Researcher: The target is the YfcL protein from Catenovulum, possibly just one domain of it.

Target sequence: MQQAQEFLDEIENKLDALVANADEDTLFTSGYLRGHIMLAAGYLENDNKMTIDNIISATNDSLEKAIAAGELSDEDQVLVKSLWASLL

Starting nanobody, numbered sequentially along the chain: QVQLQESGGGLVQAGGSLRLSCAVSGSGYIFYRMDWYRQAPGKQRELVASLYRRGSTNYADSVKGRFTITRDNAKNTVYLQMNSLKPEDTAVYYCHAAAMPALNGNAPNEYWGQGTQVTVSS

Predicted complex (target, then binder):
């Protein structure tokens, strides 16, 4: 729990640093990814299953579902996936 | 709040043209996909056209080459230009958006307009 919370705090710090001087691509990708991460973490916390590994796995699953549903252009898929990888 | 309002529908002869408009409201949102759907009587709602935030587009096979989706950022409006209309294009057309708040970390969501009727007479 505390290690998972520290993981989330670090992600938030990194994302916050990105938006301070963001172009439109960075503003979108950081906000989109933050939304997926925080939603996944919220469900895991409610189920008392919040661990670093579970956050990563649930976020990956959430992103793949959104991509399969056609939510993102090919270009935005690459941007979101690259940002996510850089946070890990 | 995000609100979508369609306009521009009506009655048109086959071979004619119409332009649908979707006025978009919702300050502080990033609209990363805008779509037009349609639903003919007795049929399922189908995706007609999509416009992604960076400008790429996608179209249903049945409308490729005849319909064009565009956006005017200054007017915050999405358009569907429909050319060479056919009786089978008769449907209620719906504006749809995938959007998220820009800065507060809330998850993406979907929004629908009320629809506008397009009727193509033979």
């Amino acid at each position: 729990m505390q290690q998972a919370q520290e993981f989330l705090d670090e992600i938030e710090n990194k994302l916050d640093a990105l938006v301070a001087n963001a172009d439109e691509d960075t503003l979108f990708t950081s906000g989109y990814l933050r939304g997926h991460i925080m939603l996944a973490a919220g469900y895991l916390e409610n189920d008392n299953k919040m661990t670093i590994d579970n956050i990563i796995s649930a976020t990956n699953d959430s992103l793949e579902k959104a991509i399969a549903a056609g939510e993102l252009s090919d270009e935005d898929q690459v941007l979101v996936k690259s940002l996510w990888a850089s946070l890990l | 709040q995000v609100q979508l309002q369609e306009s521009g529908g009506g009655l048109v002869q086959a071979g004619g043209s119409l332009r649908l408009s979707c006025a978009v409201s919702g300050s502080g949102y990033i609209f990363y996909r805008m779509d037009w759907y349609r639903q003919a009587p007795g049929k399922q709602r189908e995706l007609v056209a999509s416009l992604y935030r960076r400008g790429s587009t996608n179209y249903a096979d049945s409308v490729k080459g005849r319909f064009t989706i565009t956006r005017d950022n200054a007017k915050n409006t999405v358009y569907l230009q429909m050319n060479s209309l056919k009786p089978e294009d008769t449907a209620v057309y719906y504006c749809h958006a995938a959007a998220m708040p820009a800065l507060n970390g809330n998850a993406p969501n979907e929004y629908w307009g009320q629809g506008t009727q397009v009727t193509v007479s033979s």

Modeller: All structures and binding changes here come from prediction, not from laboratory measurement.

Researcher: What happens when the binder's Arg53, in CDR2, goes to Asn?

Modeller: That is a large predicted loss. Arg53 forms salt bridges with the target's Asp25 and Asp76 and lies against its Phe28. With Asn, the complex has no reliable predicted arrangement, so I can't describe new contacts. A short, neutral side chain presumably cannot link the two acids.

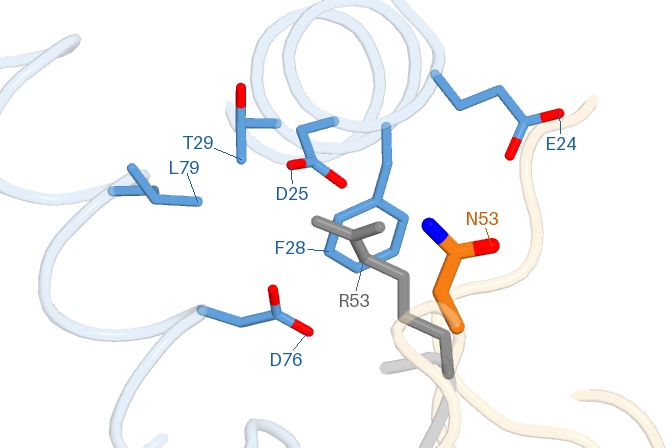
Arg53 to Asn near target Asp25, Phe28 and Asp76, with the old side chain gray, the new one orange and target residues blue. Dashes in these pictures mark polar contacts in a single prediction; the text counts only contacts that most of the models share.

Researcher: And the larger swap, Arg53 to Tyr?

Modeller: It is strongly disfavored by the calculation, and the binder's placement is again uncertain. A ring could in principle rest against the target's Phe28, but it brings no positive charge for the aspartates.

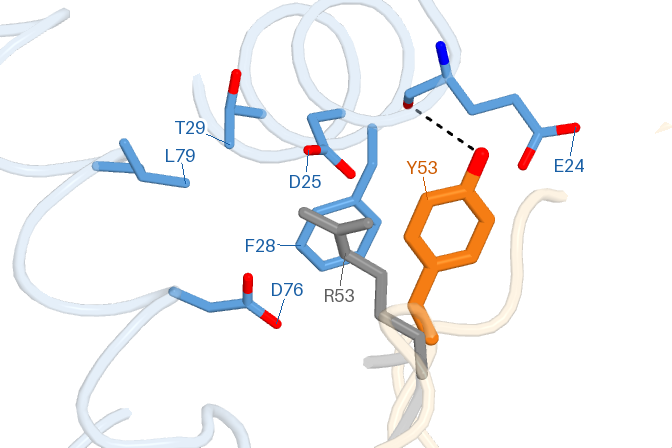
Arg53 to Tyr, shown with target Asp25, Phe28 and Asp76.

Researcher: How about Arg53 to Leu?

Modeller: Leu is expected to reduce affinity sharply, and it yields no dependable binding geometry. Its hydrocarbon can form neither salt bridges nor hydrogen bonds, which probably makes it a poor neighbor for two carboxylates.

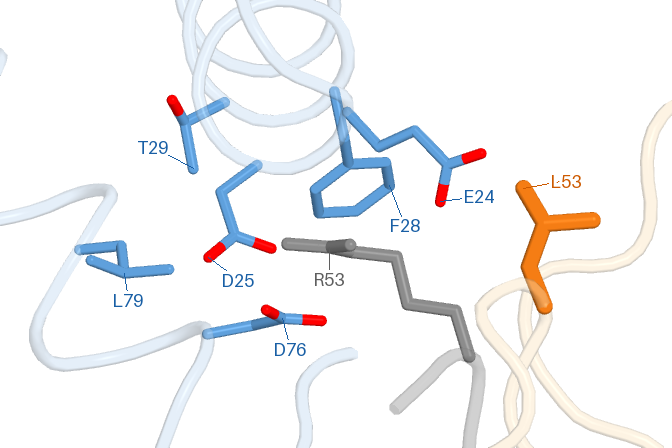
Arg53 to Leu beside target Asp25, Phe28 and Asp76.

Researcher: In CDR3, what does Met100 to Val do?

Modeller: It gives a predicted gain, and this mutant becomes the parent sequence. Met lies against the target's Phe28, Gly31 and Tyr32, and Val keeps the latter two in this model. Elsewhere, binder Leu103 now meets target Val19, and binder Arg53 packs against Asp25. My inference is that a compact, branched side chain lets the surrounding loops settle closer.

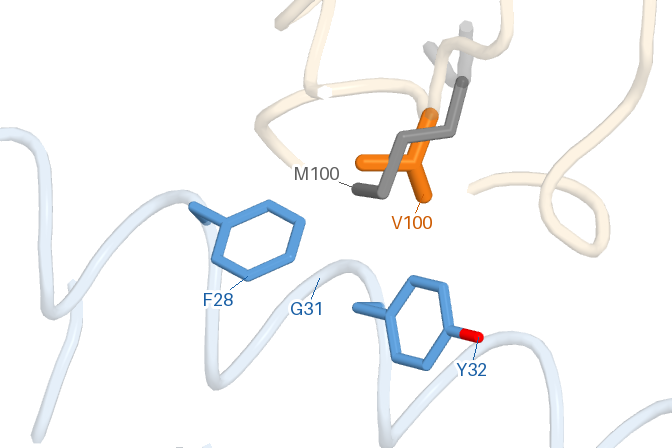
Met100 to Val with target Phe28, Gly31 and Tyr32.

Researcher: With Val100 in place, what about Arg53 to Lys?

Modeller: That is predicted to impair binding severely. Arginine's contacts with target Asp25, Phe28 and Asp76 give way to a complex that cannot be modelled with confidence. Lys keeps the charge, so charge alone appears insufficient. Arginine reaches farther, and its flat guanidinium group donates hydrogen bonds in several directions, which may be what holding both acids takes.

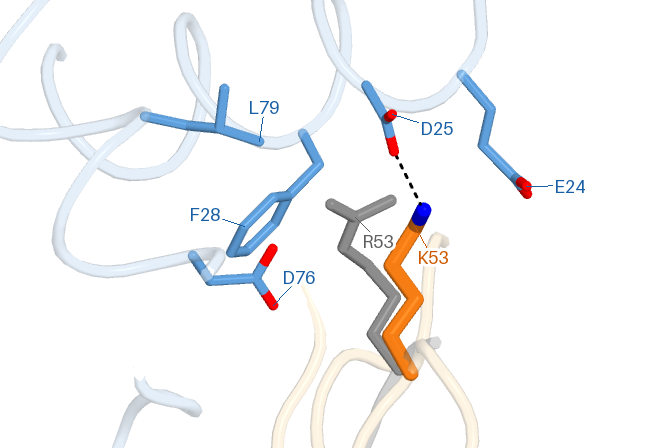
Arg53 to Lys near target Asp25, Phe28 and Asp76.

Researcher: What about Ala107 to Leu, farther along CDR3?

Modeller: Predicted binding is essentially unchanged, so Ala stays. Both side chains touch the target's Gly35 and Leu39, while binder Pro108 loses its contact with target His36 in the mutant. The extra bulk seems to fit without finding a new partner.

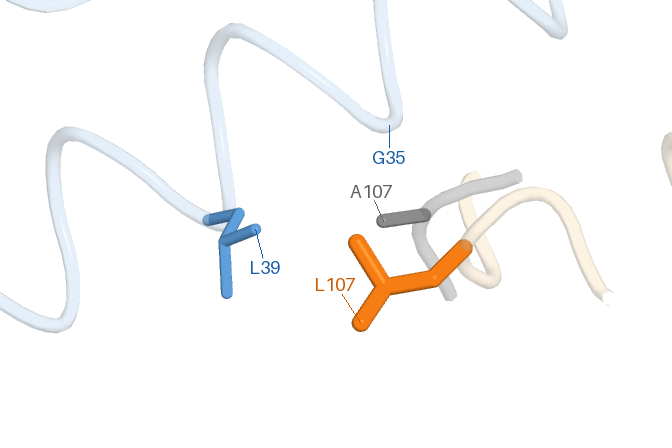
Ala107 to Leu against target Gly35 and Leu39.

Researcher: How does Arg33 to Tyr fare, in CDR1?

Modeller: The swap is disfavored by the calculation and is dropped. Arg33 hydrogen bonds to the backbone of Gly70, in a target loop. Tyr gives that up and leans on the target's Glu71 instead. The ring contact apparently doesn't repay the lost bond, and a positive charge may also suit this acidic neighborhood better.

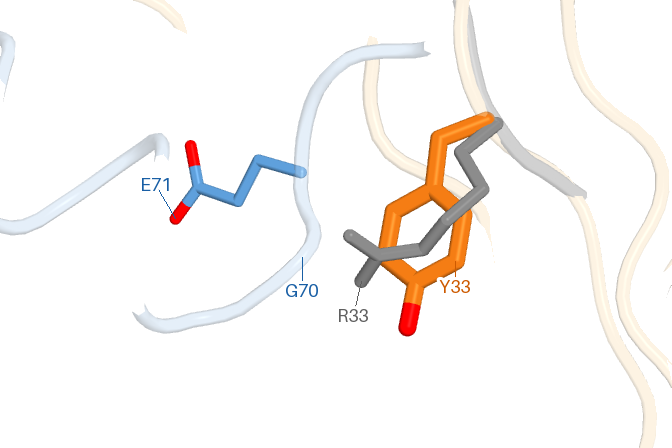
Arg33 to Tyr beside target Gly70 and Glu71.

Researcher: Does Arg53 to Tyr behave differently now that the parent sequence has Val100?

Modeller: No, it remains a large predicted loss, with no trustworthy placement of the binder. The CDR3 swap evidently doesn't relieve the dependence on arginine's salt bridges to target Asp25 and Asp76.

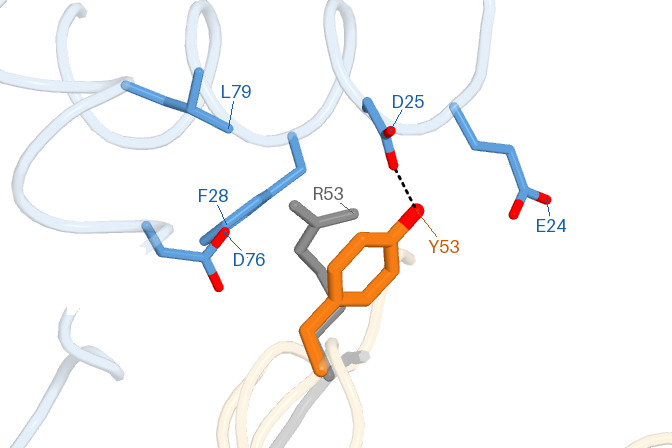
Arg53 to Tyr, shown with target Glu24, Asp25, Phe28 and Asp76.

Researcher: What comes of Ala102 to Tyr, in CDR3?

Modeller: The calculation is about neutral on it, and the parent sequence stands. Ala only grazes the target's Leu27 and Gly31, whereas Tyr sits properly against Leu27, and binder Arg53 gains a salt bridge to target Glu24. However, binder Leu103 loses target Val19, and binder Ala107 loses target Leu39. The changes plausibly cancel, which shows why a swap has to be judged across the whole interface.

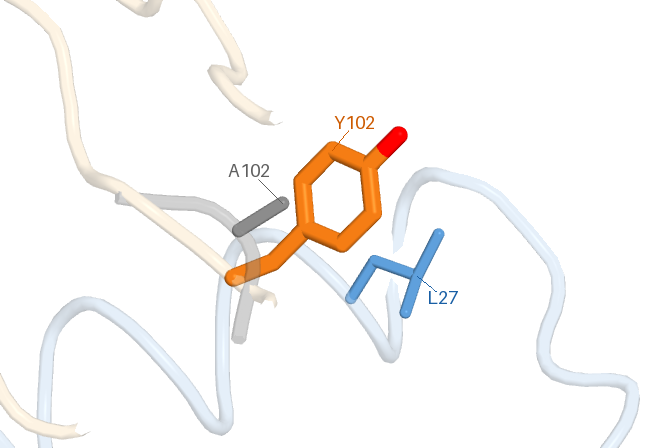
Ala102 to Tyr next to target Leu27.

Researcher: And the binder's own Tyr32 to Asn, in CDR1?

Modeller: That mutant is expected to reduce affinity greatly. The binder's tyrosine contacts the target's Phe28, Tyr32, Glu71 and Leu72, and hydrogen bonds to Glu71, so it spans a helix and a loop. With Asn there is no convincing predicted complex. Asn can hydrogen bond, but probably lacks the reach and broad nonpolar face this site needs.

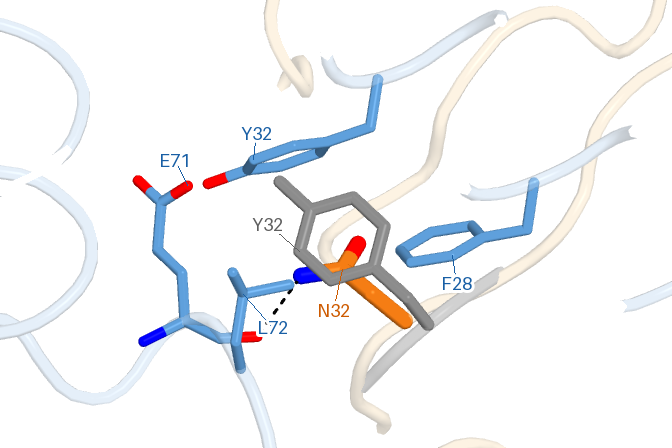
Binder Tyr32 to Asn among target Phe28, Tyr32, Glu71 and Leu72.

Researcher: What does the calculation make of Arg53 to Trp?

Modeller: It strongly disfavors the swap, and leaves the binder's position unresolved. Trp offers a broad surface and one hydrogen bond donor, but size seems no substitute for a charged group that engages both Asp25 and Asp76 on the target.

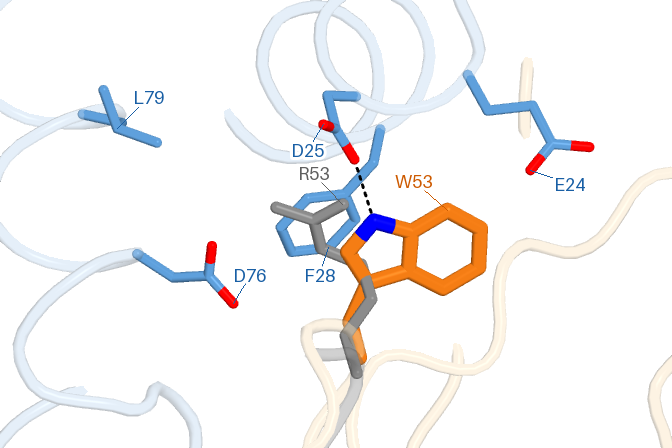
Arg53 to Trp near target Asp25, Phe28 and Asp76.

Researcher: Next door in CDR2, what about Arg54 to Lys?

Modeller: This is predicted to improve binding, and Lys54 joins Val100 in the parent sequence. Both residues form salt bridges with the target's Asp25 and Glu75, and Lys also packs against Glu75. It may fit a little more snugly, though so small a difference in contacts is only a tentative explanation.

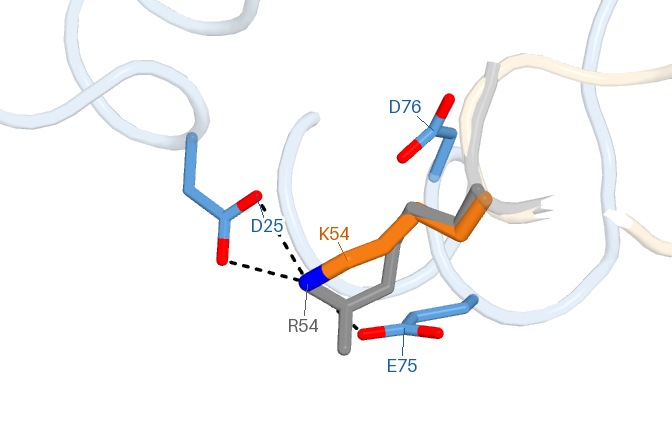
Arg54 to Lys with target Asp25, Glu75 and Asp76.

Researcher: What if Val100 goes to Gly?

Modeller: The result is a large predicted loss, so Val stays. In the current parent sequence's model, Val rests on the target's Phe28 and Tyr32, while Gly hardly reaches that tyrosine. Binder Arg33 also loses its packing on target Glu71, as does Arg53 on Asp25. Binder Glu110 moves away from the like-charged Glu71, but that doesn't compensate. Taken with Met, this suggests the site prefers a modest hydrophobic side chain. Gly leaves the aromatics uncovered and may loosen the loop.

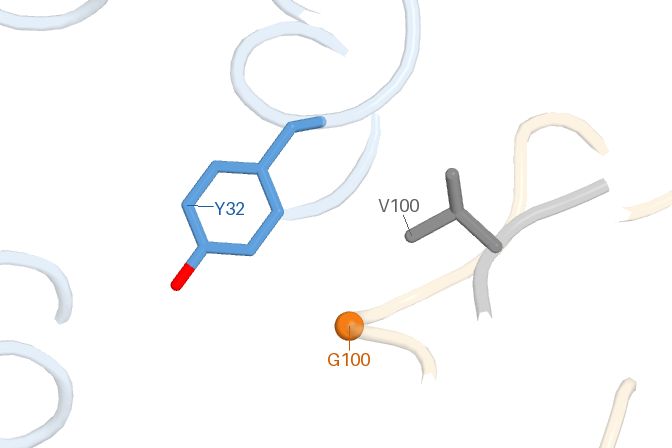
Val100 to Gly near target Tyr32, with the old binder laid onto the new pose.

Researcher: How about Ala98 to Leu, at the start of CDR3?

Modeller: It is expected to enhance affinity substantially, and it is carried into the parent sequence. Ala makes no consistent contact with the target, but Leu reaches Glu71. Binder Arg33 stops packing on that glutamate, and binder Glu110 is no longer close to it. Leu probably fills empty space along the hydrocarbon stem of Glu71, and easing the repulsion between the two acids may help as well.

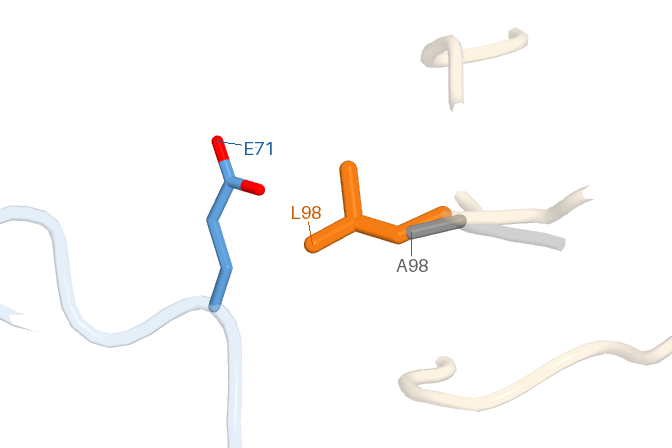
Ala98 to Leu beside target Glu71.

Researcher: On that background, what does Arg53 to Ser do?

Modeller: It is predicted to impair binding severely and isn't kept. Ser loses both salt bridges and the packing on target Asp25 and Phe28, leaving only a faint contact with Asp76. Binder Lys54 picks up a salt bridge to Asp76, but apparently cannot stand in for the arginine.

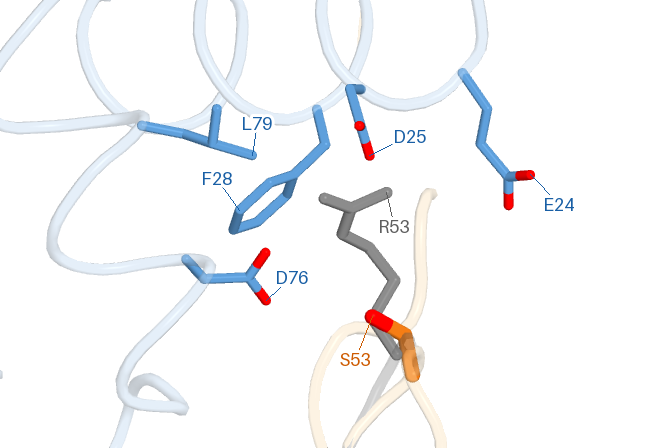
Arg53 to Ser near target Asp25, Phe28 and Asp76.

Researcher: And Lys54 back to Arg?

Modeller: There is little predicted change, so Lys remains. Arg keeps the salt bridges to target Asp25 and Glu75 but lacks lysine's packing against them. The earlier advantage of Lys doesn't show with Leu98 present, and the contacts don't explain why. I would treat either basic residue as suitable.

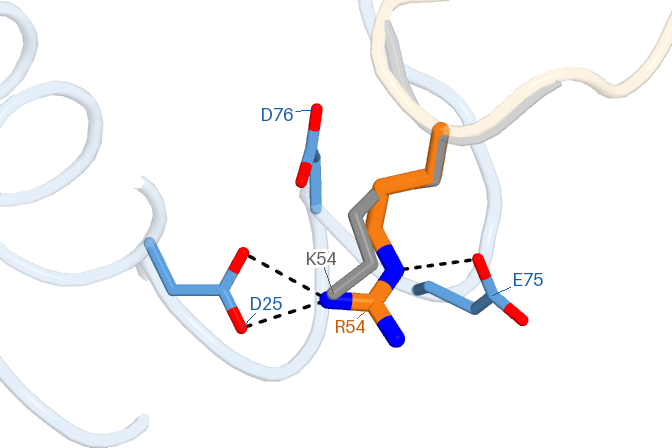
Lys54 to Arg with target Asp25, Glu75 and Asp76.

Researcher: Which design comes out best overall?

Modeller: The one combining Arg54 to Lys, Ala98 to Leu and Met100 to Val. It shows a large predicted gain over the start, with a confidently modelled interface.

Its sequence: QVQLQESGGGLVQAGGSLRLSCAVSGSGYIFYRMDWYRQAPGKQRELVASLYRKGSTNYADSVKGRFTITRDNAKNTVYLQMNSLKPEDTAVYYCHALAVPALNGNAPNEYWGQGTQVTVSS

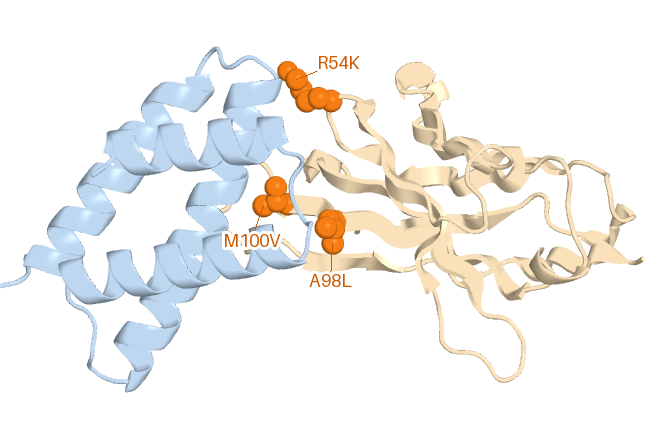
The whole final complex, with the target pale blue, the binder pale orange and the side chains that differ from the start as orange spheres.

Researcher: So what does this target want from a binder?

Modeller: The predictions favor positive charge facing its acidic patch and well-sized nonpolar groups over its aromatic one. On the binder, keep Arg53 for the target's Asp25 and Asp76, since every replacement tried, even Lys, is strongly disfavored. Position 54 takes Lys or Arg for Asp25 and Glu75. Keep binder Tyr32 across the target's Phe28, Tyr32, Glu71 and Leu72, and Arg33 for the backbone of Gly70. Binder Ile30 and Tyr52 also make contacts, but no mutant tests them.

In CDR3, the calculation favors Leu98 against the target's Glu71 and a compact Val100 against its Phe28 and Tyr32. Extra bulk at 102 or 107 brings no predicted gain. Avoid stripping position 100 to Gly, shrinking binder Tyr32 to a small polar residue, or trading the polar bonds of Arg33 and Arg53 for aromatic surface.